Side-chain substitutions in a minibinder against a frog methyltransferase domain

The target was a methyltransferase type 11 domain-containing protein from the frog group Neobatrachia, possibly a single domain of it. Its site combined strands, a helix and neighboring loops.

Target sequence: MDSSTHKLYHVHDCDIRQVLDSCFSDKSDMVFREDSLIFPIENLTKTFKLGHIKGDILIDLSCNSLVHQLYSACEFFKHIIVLKVNDRCILELKRWVDRRTGAFYWGHAAKLHGYFTGKSDQLQDKEGKVRSALQHVMKCDLAKENMTEPIDLPSADCIISAWLLDAISKDQDEYIQYLRKFSKLLKPGGHFILIGCLYTTYFIVGKDRLHMLRYDEDFARKALVGEGFVIDFCEVKKRSNVSDITDYKAIIFIAAHKKMET

Starting minibinder, 87 residues: MTKEKREKLKEILEIMKDVVEFHKDDNGPSVEDFLKEVDKLINDSDDVDKLLKILEDFDYSIRNSGGKINGPIFRAVLKSGRKVVKE

Predicted starting complex, target first:
């Protein structure tokens, strides 16, 4: 009944590749394309097109070995730092970066980005830029107050976090605690882009039932405002696909900025 | 050096090794030779001045030769190592 019987993404072994295959692939029977690929890429493209989210450092705190959240962002920052909570995600990401046999295919995400930017003839160049940006990957420890200690990373101008808070938080109090830790990595005035699923309690991966934190739009907005963010843009898309592997009802995209310290 | 300092430097060395997996076949100085020397100094020596010099020299080398290792994570790792040595 309760989430205590579910596995936690960052604690237990799970087949992260099967998550990619089930939810992010180009297969004709992958039903989540509108929510996992189109909605995020469209909103990221719109957000970065505004032209004011840029700087020296972007930190990516996204689940799994996702790369499609970086296609628009990679041109606006001198450095992208990627933080992962387990080694399996790092290894899968490196396989793609090194173009190794068996790496997950992301070409369809690049095509979607090209469509939304009007630059469909630059797909190979864009993937190359993202691979170059992914040279700075490090493991972090969610149990530590400074998640990268003993290393003091430079403060970020922007954080992108896709579905990580959903997967790692046992309850809403933990969501806020992790959000606070992420916020400490961000400069005052810095931007925070959040992607998540609403009303979700589980995600099935093979034999495993993964915990997902149940929350609504009101909670996500209040959590951000309570941690000192001003919400600049919030879009919610109702789920239209049918699948028993997860129970989410909507996907949310939030762009916010951290208040300046007085 | 103290036992506590040595353990913290060992932790930083392991982070260096993990980060380096994304930077193989760089045109810069040999990261493998650097890591071997740091490992030796942490385990077999109390010569903190030599360890500090090696950390400083490698930082200089990557800044002047370029390469993929010359980025925000590895620079932060080297800085953290120097800080621990100086404490």
């Amino acid at each position: 009944m309760d989430s205590s019987t579910h596995k936690l993404y960052h604690v237990h072994d799970c087949d992260i590749r099967q998550v990619l295959d089930s939810c992010f692939s180009d297969k004709s029977d992958m039903v989540f394309r509108e929510d996992s690929l189109i909605f995020p890429i469209e909103n990221l493209t719109k957000t970065f097109k505004l032209g004011h989210i840029k700087g020296d450092i972007l930190i990516d705190l996204s689940c799994n070995s996702l790369v499609h959240q970086l296609y628009s962002a990679c041109e606006f920052f001198k450095h992208i730092i990627v933080l992962k909570v387990n080694d399996r995600c790092i290894l899968e990401l490196k396989r793609w970066v090194d173009r190794r046999t068996g790496a997950f295919y992301w070409g369809h995400a690049a095509k979607l980005h090209g469509y939304f930017t009007g630059k469909s003839d630059q797909l190979q160049d864009k993937e190359g830029k993202v691979r170059s940006a992914l040279q700075h990957v490090m493991k972090c420890d969610l149990a530590k107050e400074n998640m990268t200690e003993p290393i003091d990373l430079p403060s970020a101008d922007c954080i992108i976090s896709a579905w990580l808070l959903d997967a790692i938080s046992k309850d809403q109090d933990e969501y806020i605690q992790y959000l606070r830790k992420f916020s400490k990595l961000l400069k005052p005035g810095g931007h925070f882009i959040l992607i998540g699923c609403l009303y979700t309690t589980y995600f099935i991966v093979g034999k495993d039932r993964l915990h997902m934190l149940r929350y609504d739009e009101d909670f996500a907005r209040k959590a951000l405002v309570g941690e000192g963010f001003v919400i600049d843009f919030c879009e919610v898309k109702k789920r239209s696909n049918v699948s028993d592997i997860t129970d989410y009802k909507a996907i949310i995209f939030i762009a916010a900025h951290k208040k300046m310290e007085t | 050096m103290t036992k506590e300092k040595r353990e913290k430097l060992k932790e930083i060395l392991e982070i260096m090794k993990d980060v380096v997996e994304f930077h193989k076949d760089d045109n810069g100085p040999s990261v493998e030779d650097f890591l071997k020397e740091v490992d030796k100094l942490i385990n077999d020596s109390d010569d903190v001045d030599k360890l500090l010099k090696i950390l400083e020299d490698f930082d200089y080398s990557i800044r002047n030769s370029g390469g993929k290792i010359n980025g925000p994570i590895f620079r932060a790792v080297l800085k953290s190592g120097r800080k621990v040595v100086k404490e």

Initially, binder helix 1 reached from target Pro150 and Ile151 to Lys94, while helix 4 lay across target Ile81, His136 and the loop around Ile151. All structures and outcomes described here were predicted by computation, and none was measured. Each step modified the best design so far, called the parent, and was compared with it.

Step 1 made S65A in binder helix 3, where serine had no lasting contact with the target. Computed binding went up sharply, and this design became the parent. Ala65 also stayed off the target, but binder Asp18 gained a salt bridge to target Lys94 and a hydrogen bond to His136, while binder Glu11 lost its bridge to target Lys144. Alanine favors helices, so it may have helped indirectly by steadying the fold.

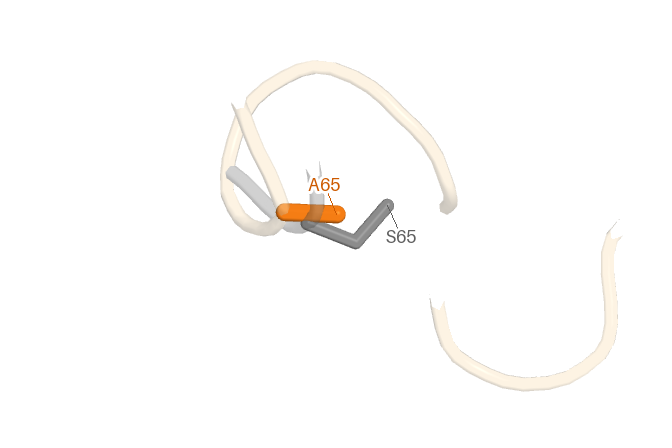
S65A is shown with the old side chain gray and the new one orange; target residues, blue in close-ups, are too distant to appear here. Dashes in these pictures mark polar contacts in a single prediction; a bond that most other predictions lack is treated as absent in the text.

Step 2 tried E11F in helix 1, where glutamate rested against target Pro150. The substitution was predicted to be very harmful. Phenylalanine still touched that proline, while binder Ile15 no longer did, a small change that hardly explained so large a drop.

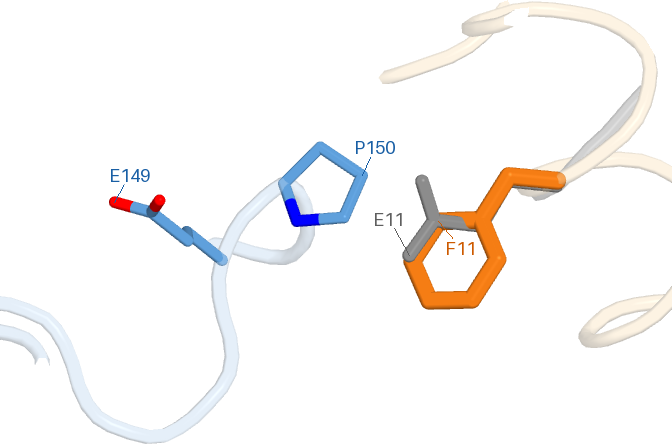
E11F is shown beside target Glu149 and Pro150.

Step 3 replaced the same glutamate, next to target Pro150, through E11W. This was predicted to be neutral, and the parent was kept. Tryptophan touched both Glu149 and Pro150 of the target, so neither bulk nor loss of charge alone seemed to account for the phenylalanine result.

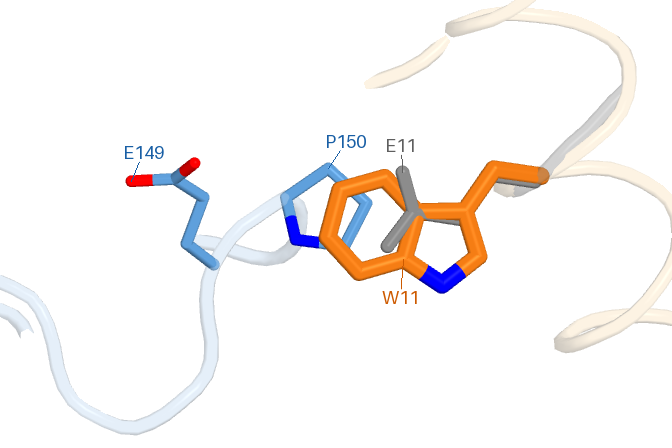
E11W is shown beside target Glu149 and Pro150.

Step 4 made F22H in helix 1, where phenylalanine nestled among target Lys94, Val97 and the stretch from Leu134 to Val137. The design ranked far worse. The binder shifted, His22 touched only target Ile90, and binder Asp18 lost its salt bridge and hydrogen bond. The smaller, more polar ring probably filled this largely nonpolar patch poorly.

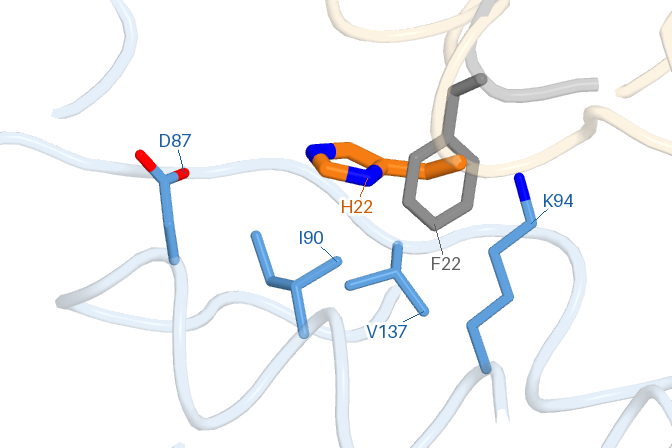
F22H is shown near target Asp87, Ile90, Lys94 and Val137, with the old binder overlaid on the new pose.

Step 5 introduced I73E in helix 4, where isoleucine lay against target Ile81, Gln135 and His136. Computed binding fell steeply. The binder could no longer be placed reliably, plausibly because burying a carboxylate in place of a hydrocarbon is costly.

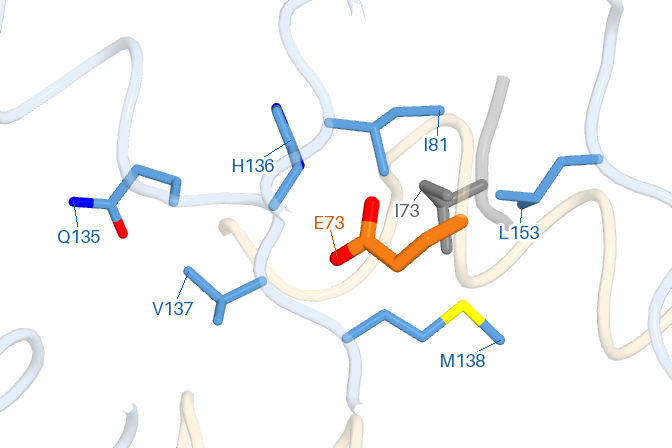
I73E is shown among target Ile81, Gln135, His136, Val137, Met138 and Leu153.

Step 6 combined I12R and H23T. Ile12 in helix 1 had touched target Pro150 and Ile151, and His23, in the following loop, had hydrogen-bonded to target Gln135. The pair was predicted to be strongly deleterious, and the binder's position became uncertain. A charge near nonpolar residues, the loss of histidine's hydrogen bonds, or both could have been responsible.

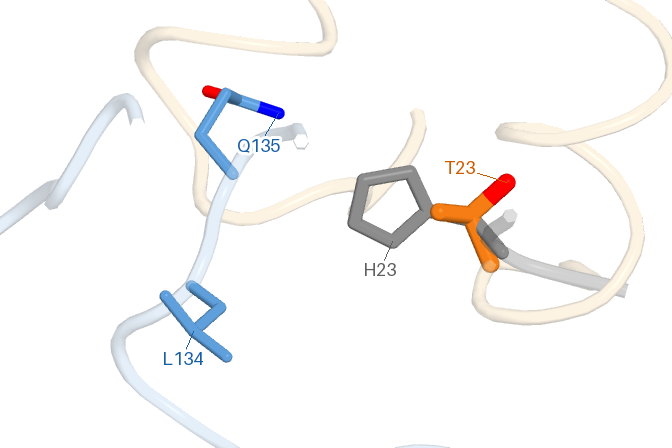
H23T is shown near target Leu134 and Gln135, with the variant overlaid on the parent's pose.

Step 7 paired V19E with F22M in helix 1. Valine had contacted target His136, and phenylalanine the patch around target Val97. This design ranked far below the parent. Both new side chains only grazed the target, and binder Asp18 lost its partners. Poorer nonpolar packing was a likely cause, though the two effects were not separated here.

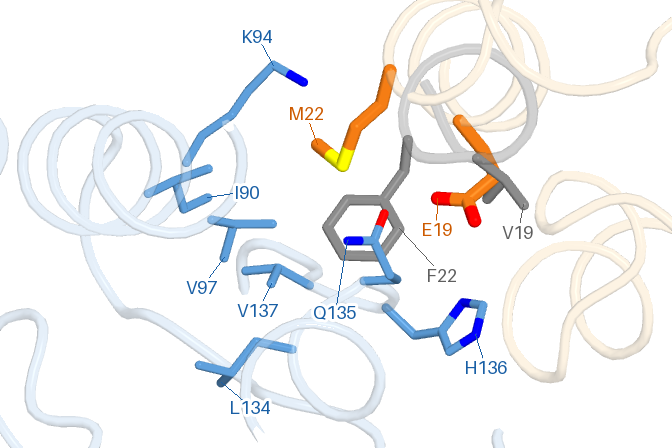
V19E and F22M are shown with target Ile90, Lys94, Val97 and Leu134 through Val137.

Step 8 made K83N in helix 4, where lysine formed a salt bridge with target Asp152. The change was predicted to be harmless but was not carried forward. Asparagine made no lasting contact, suggesting that the bridge added little, as is common for ion pairs exposed to water.

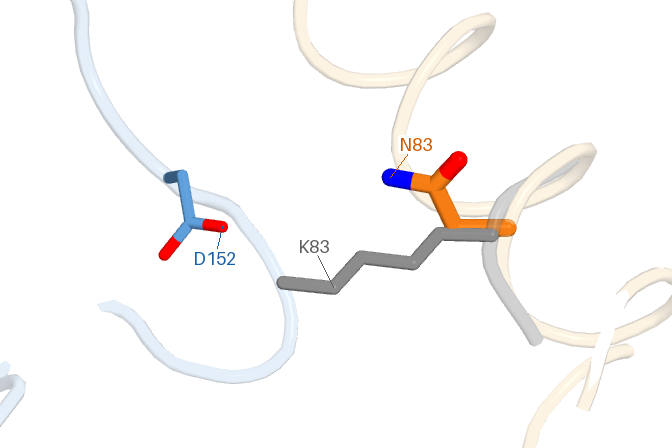
K83N is shown with target Asp152.

Step 9 combined I69R, at a loop position with no stable target contact, and V77I, where helix 4 met target Ile151. Computed binding went down markedly. Arg69 found no partner, Ile77 kept the valine's contact, and binder Lys68 lost a backbone hydrogen bond to target Gln135. These modest changes left the size of the loss unexplained.

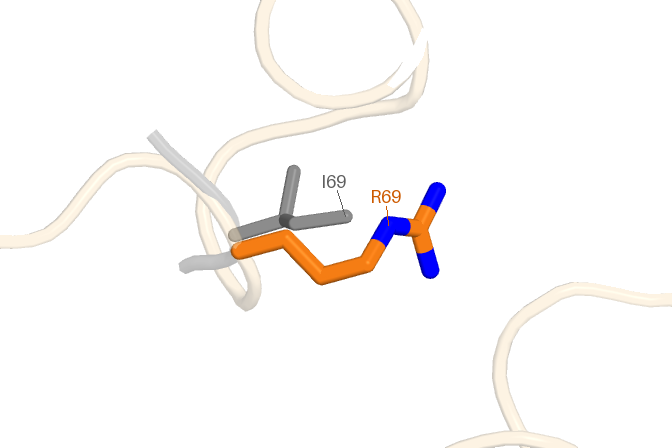
I69R is shown with no target residue near enough to draw.

Step 10 placed A76P and S80D in helix 4. Alanine had brushed target Ile151, Asp152 and Pro154, while serine had hydrogen-bonded to the target backbone at Pro150 and Asp152. The pair was predicted to be very harmful, and no dependable complex emerged. Proline may have distorted the helix, and aspartate, unable to donate serine's hydrogen bond, may have been repelled by target Asp152.

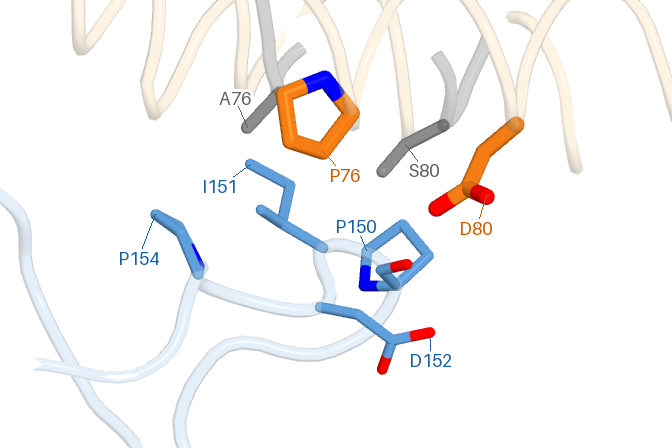
A76P and S80D are shown with target Pro150, Ile151, Asp152 and Pro154.

Step 11 joined D18Y in helix 1 with K68G in a loop. Aspartate had bonded to target Lys94 and His136, and lysine had contacted target Ser132 and Gln135. The design ranked worse. Tyr18 merely skimmed target Asp87, and Gly68 scarcely reached target His136. Lost polar bonds or a looser loop could each have contributed.

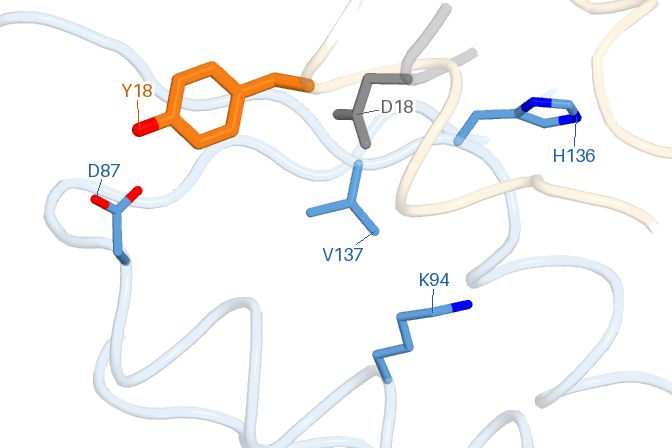
D18Y is shown with target Asp87, Lys94, His136 and Val137.

Step 12 tested A76V alone, at the alanine lying lightly against target Ile151, Asp152 and Pro154. It was predicted to be strongly deleterious, with no trustworthy placement of the binder. Valine is bulkier and less suited to helices, so this position probably needed a small helix former, a reading that also fitted the proline variant.

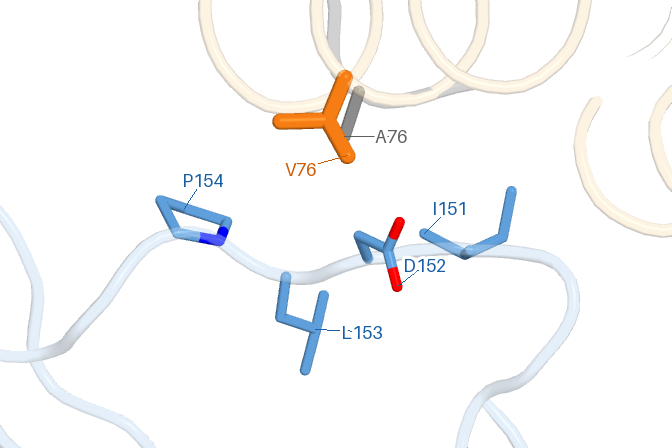
A76V is shown beside target Ile151 through Pro154.

Step 13 made E11Q, again at the glutamate touching target Pro150. Computed binding was essentially unchanged, and the parent stayed. Glutamine preserved the contact, further evidence that the negative charge was dispensable.

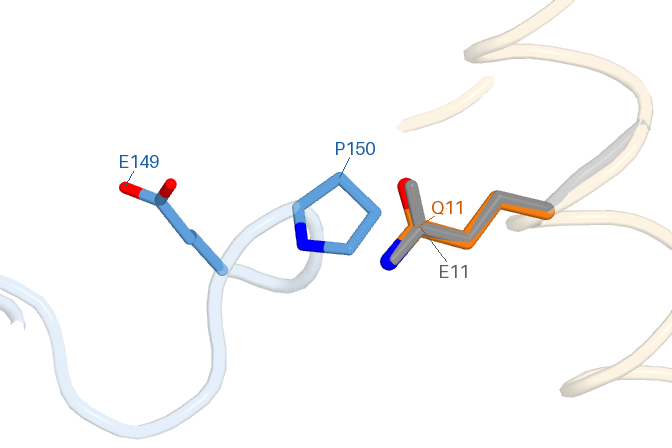
E11Q is shown beside target Glu149 and Pro150.

Step 14 combined G28V in a loop with V48P in helix 3, at positions lacking persistent target contacts. The pair was predicted to be beneficial and became the new parent. Both residues remained off the interface, but binder Lys24 gained a salt bridge to target Asp98, while binder Ile12 lost contact with target Ile151. Either substitution might have stiffened the binder, valine by restricting the loop or proline by settling the start of the helix.

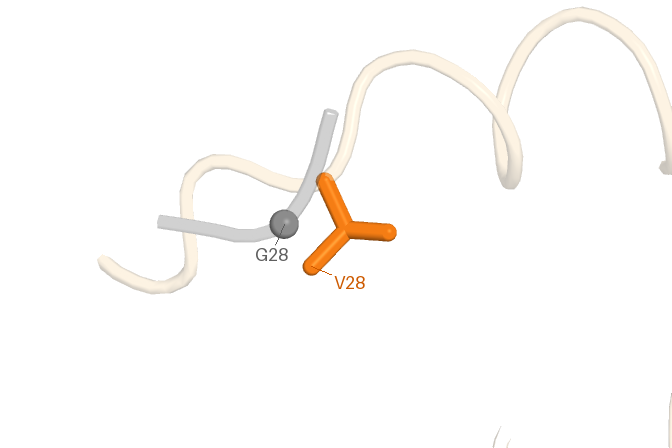
G28V is shown with no target residue within drawing range.

Step 15 made D18N and F22E. The aspartate had bonded to target Lys94 and His136, and the phenylalanine had filled the adjacent patch. Computed binding dropped greatly. Glu22 formed its own salt bridge with target Lys94 but lost the ring's other contacts, and Asn18 held no partner. The new ion pair apparently could not repay those losses.

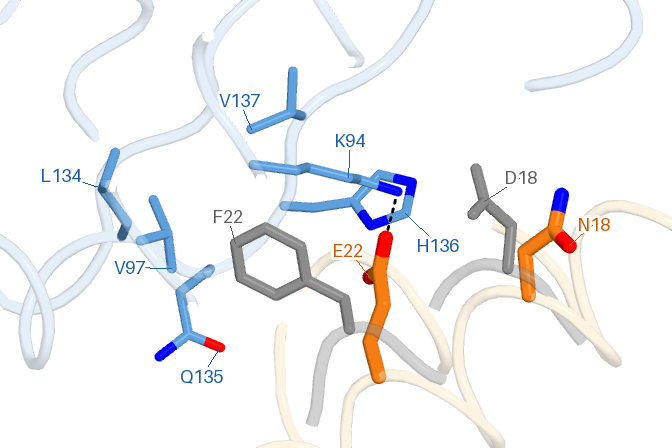
D18N and F22E are shown with target Lys94, Val97 and Leu134 through Val137.

Step 16 paired E32N in helix 2 with F58M in helix 3, where neither original residue regularly touched the target. The result was predicted to be neutral, and the parent was retained. The new residues stayed off the interface too, and the small rearrangements around binder Lys68, Ile73 and Ser80 seemed to have little net effect.

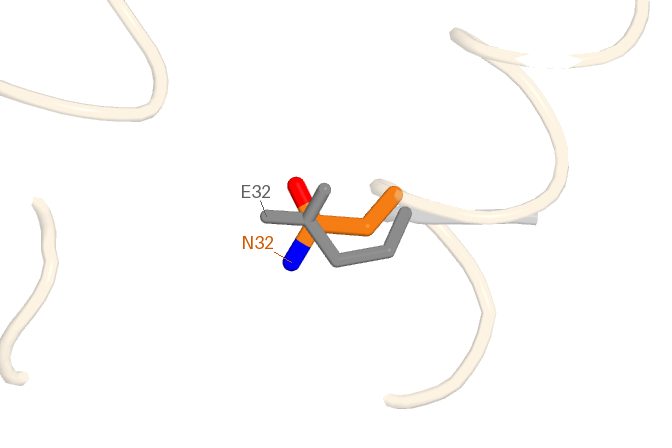
E32N is shown with no target residue close enough to appear.

Step 17 tested F22M alone, replacing the ring lodged among target Lys94, Val97 and Leu134 through Val137. The design ranked far worse. Methionine reached only target Val97, Leu134 and His136, and the salt bridges from binder Asp18 and Lys24 disappeared. Nonpolar character was apparently not enough, and the broad, rigid ring may also have positioned its neighbors.

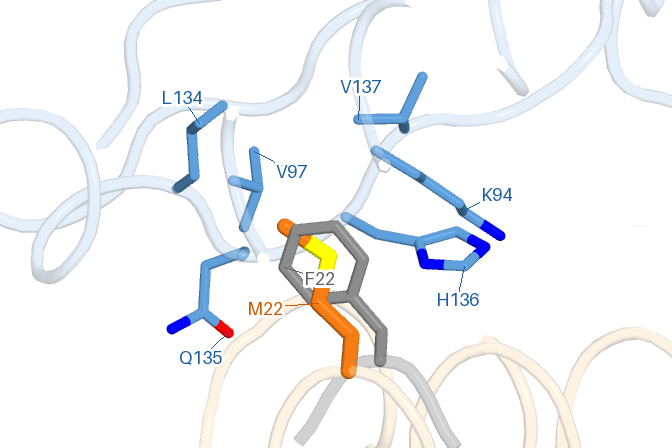
F22M is shown with target Lys94, Val97 and Leu134 through Val137.

The best design overall came from step 14. It carried S65A, G28V and V48P and ranked far better than the start.

Final sequence: MTKEKREKLKEILEIMKDVVEFHKDDNVPSVEDFLKEVDKLINDSDDPDKLLKILEDFDYSIRNAGGKINGPIFRAVLKSGRKVVKE

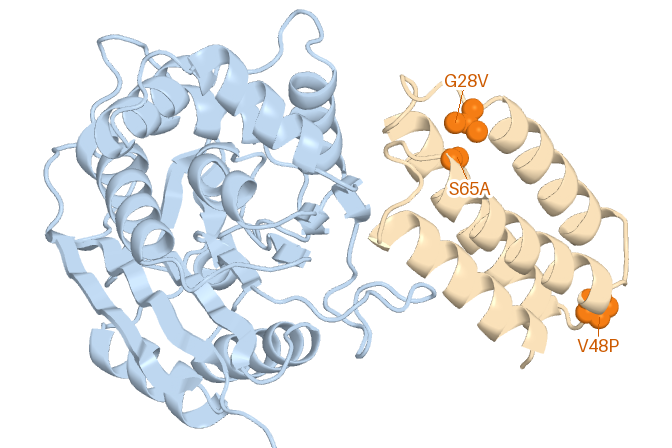
The final complex is shown with the target pale blue, the binder pale orange and the side chains from G28V, V48P and S65A as orange spheres.

Against this target, the predictions most clearly favored phenylalanine at binder position 22, facing the patch around target Val97 and His136. They also favored nonpolar Ile73 against the target's strands and small Ala76 beside its Ile151 loop. The preferred designs kept binder Asp18 bonded to target Lys94 and His136, binder His23 to target Gln135, and binder Ser80 to the target backbone, although these positions were changed only in paired substitutions. Binder position 83 tolerated asparagine, and position 11 accepted glutamine or tryptophan but not phenylalanine.

The predictions disfavored replacing the Phe22 ring, putting charge into nonpolar contacts and enlarging Ala76. The computed gains came from keeping the interface side chains and changing positions away from the target, perhaps by steadying the scaffold that presented them.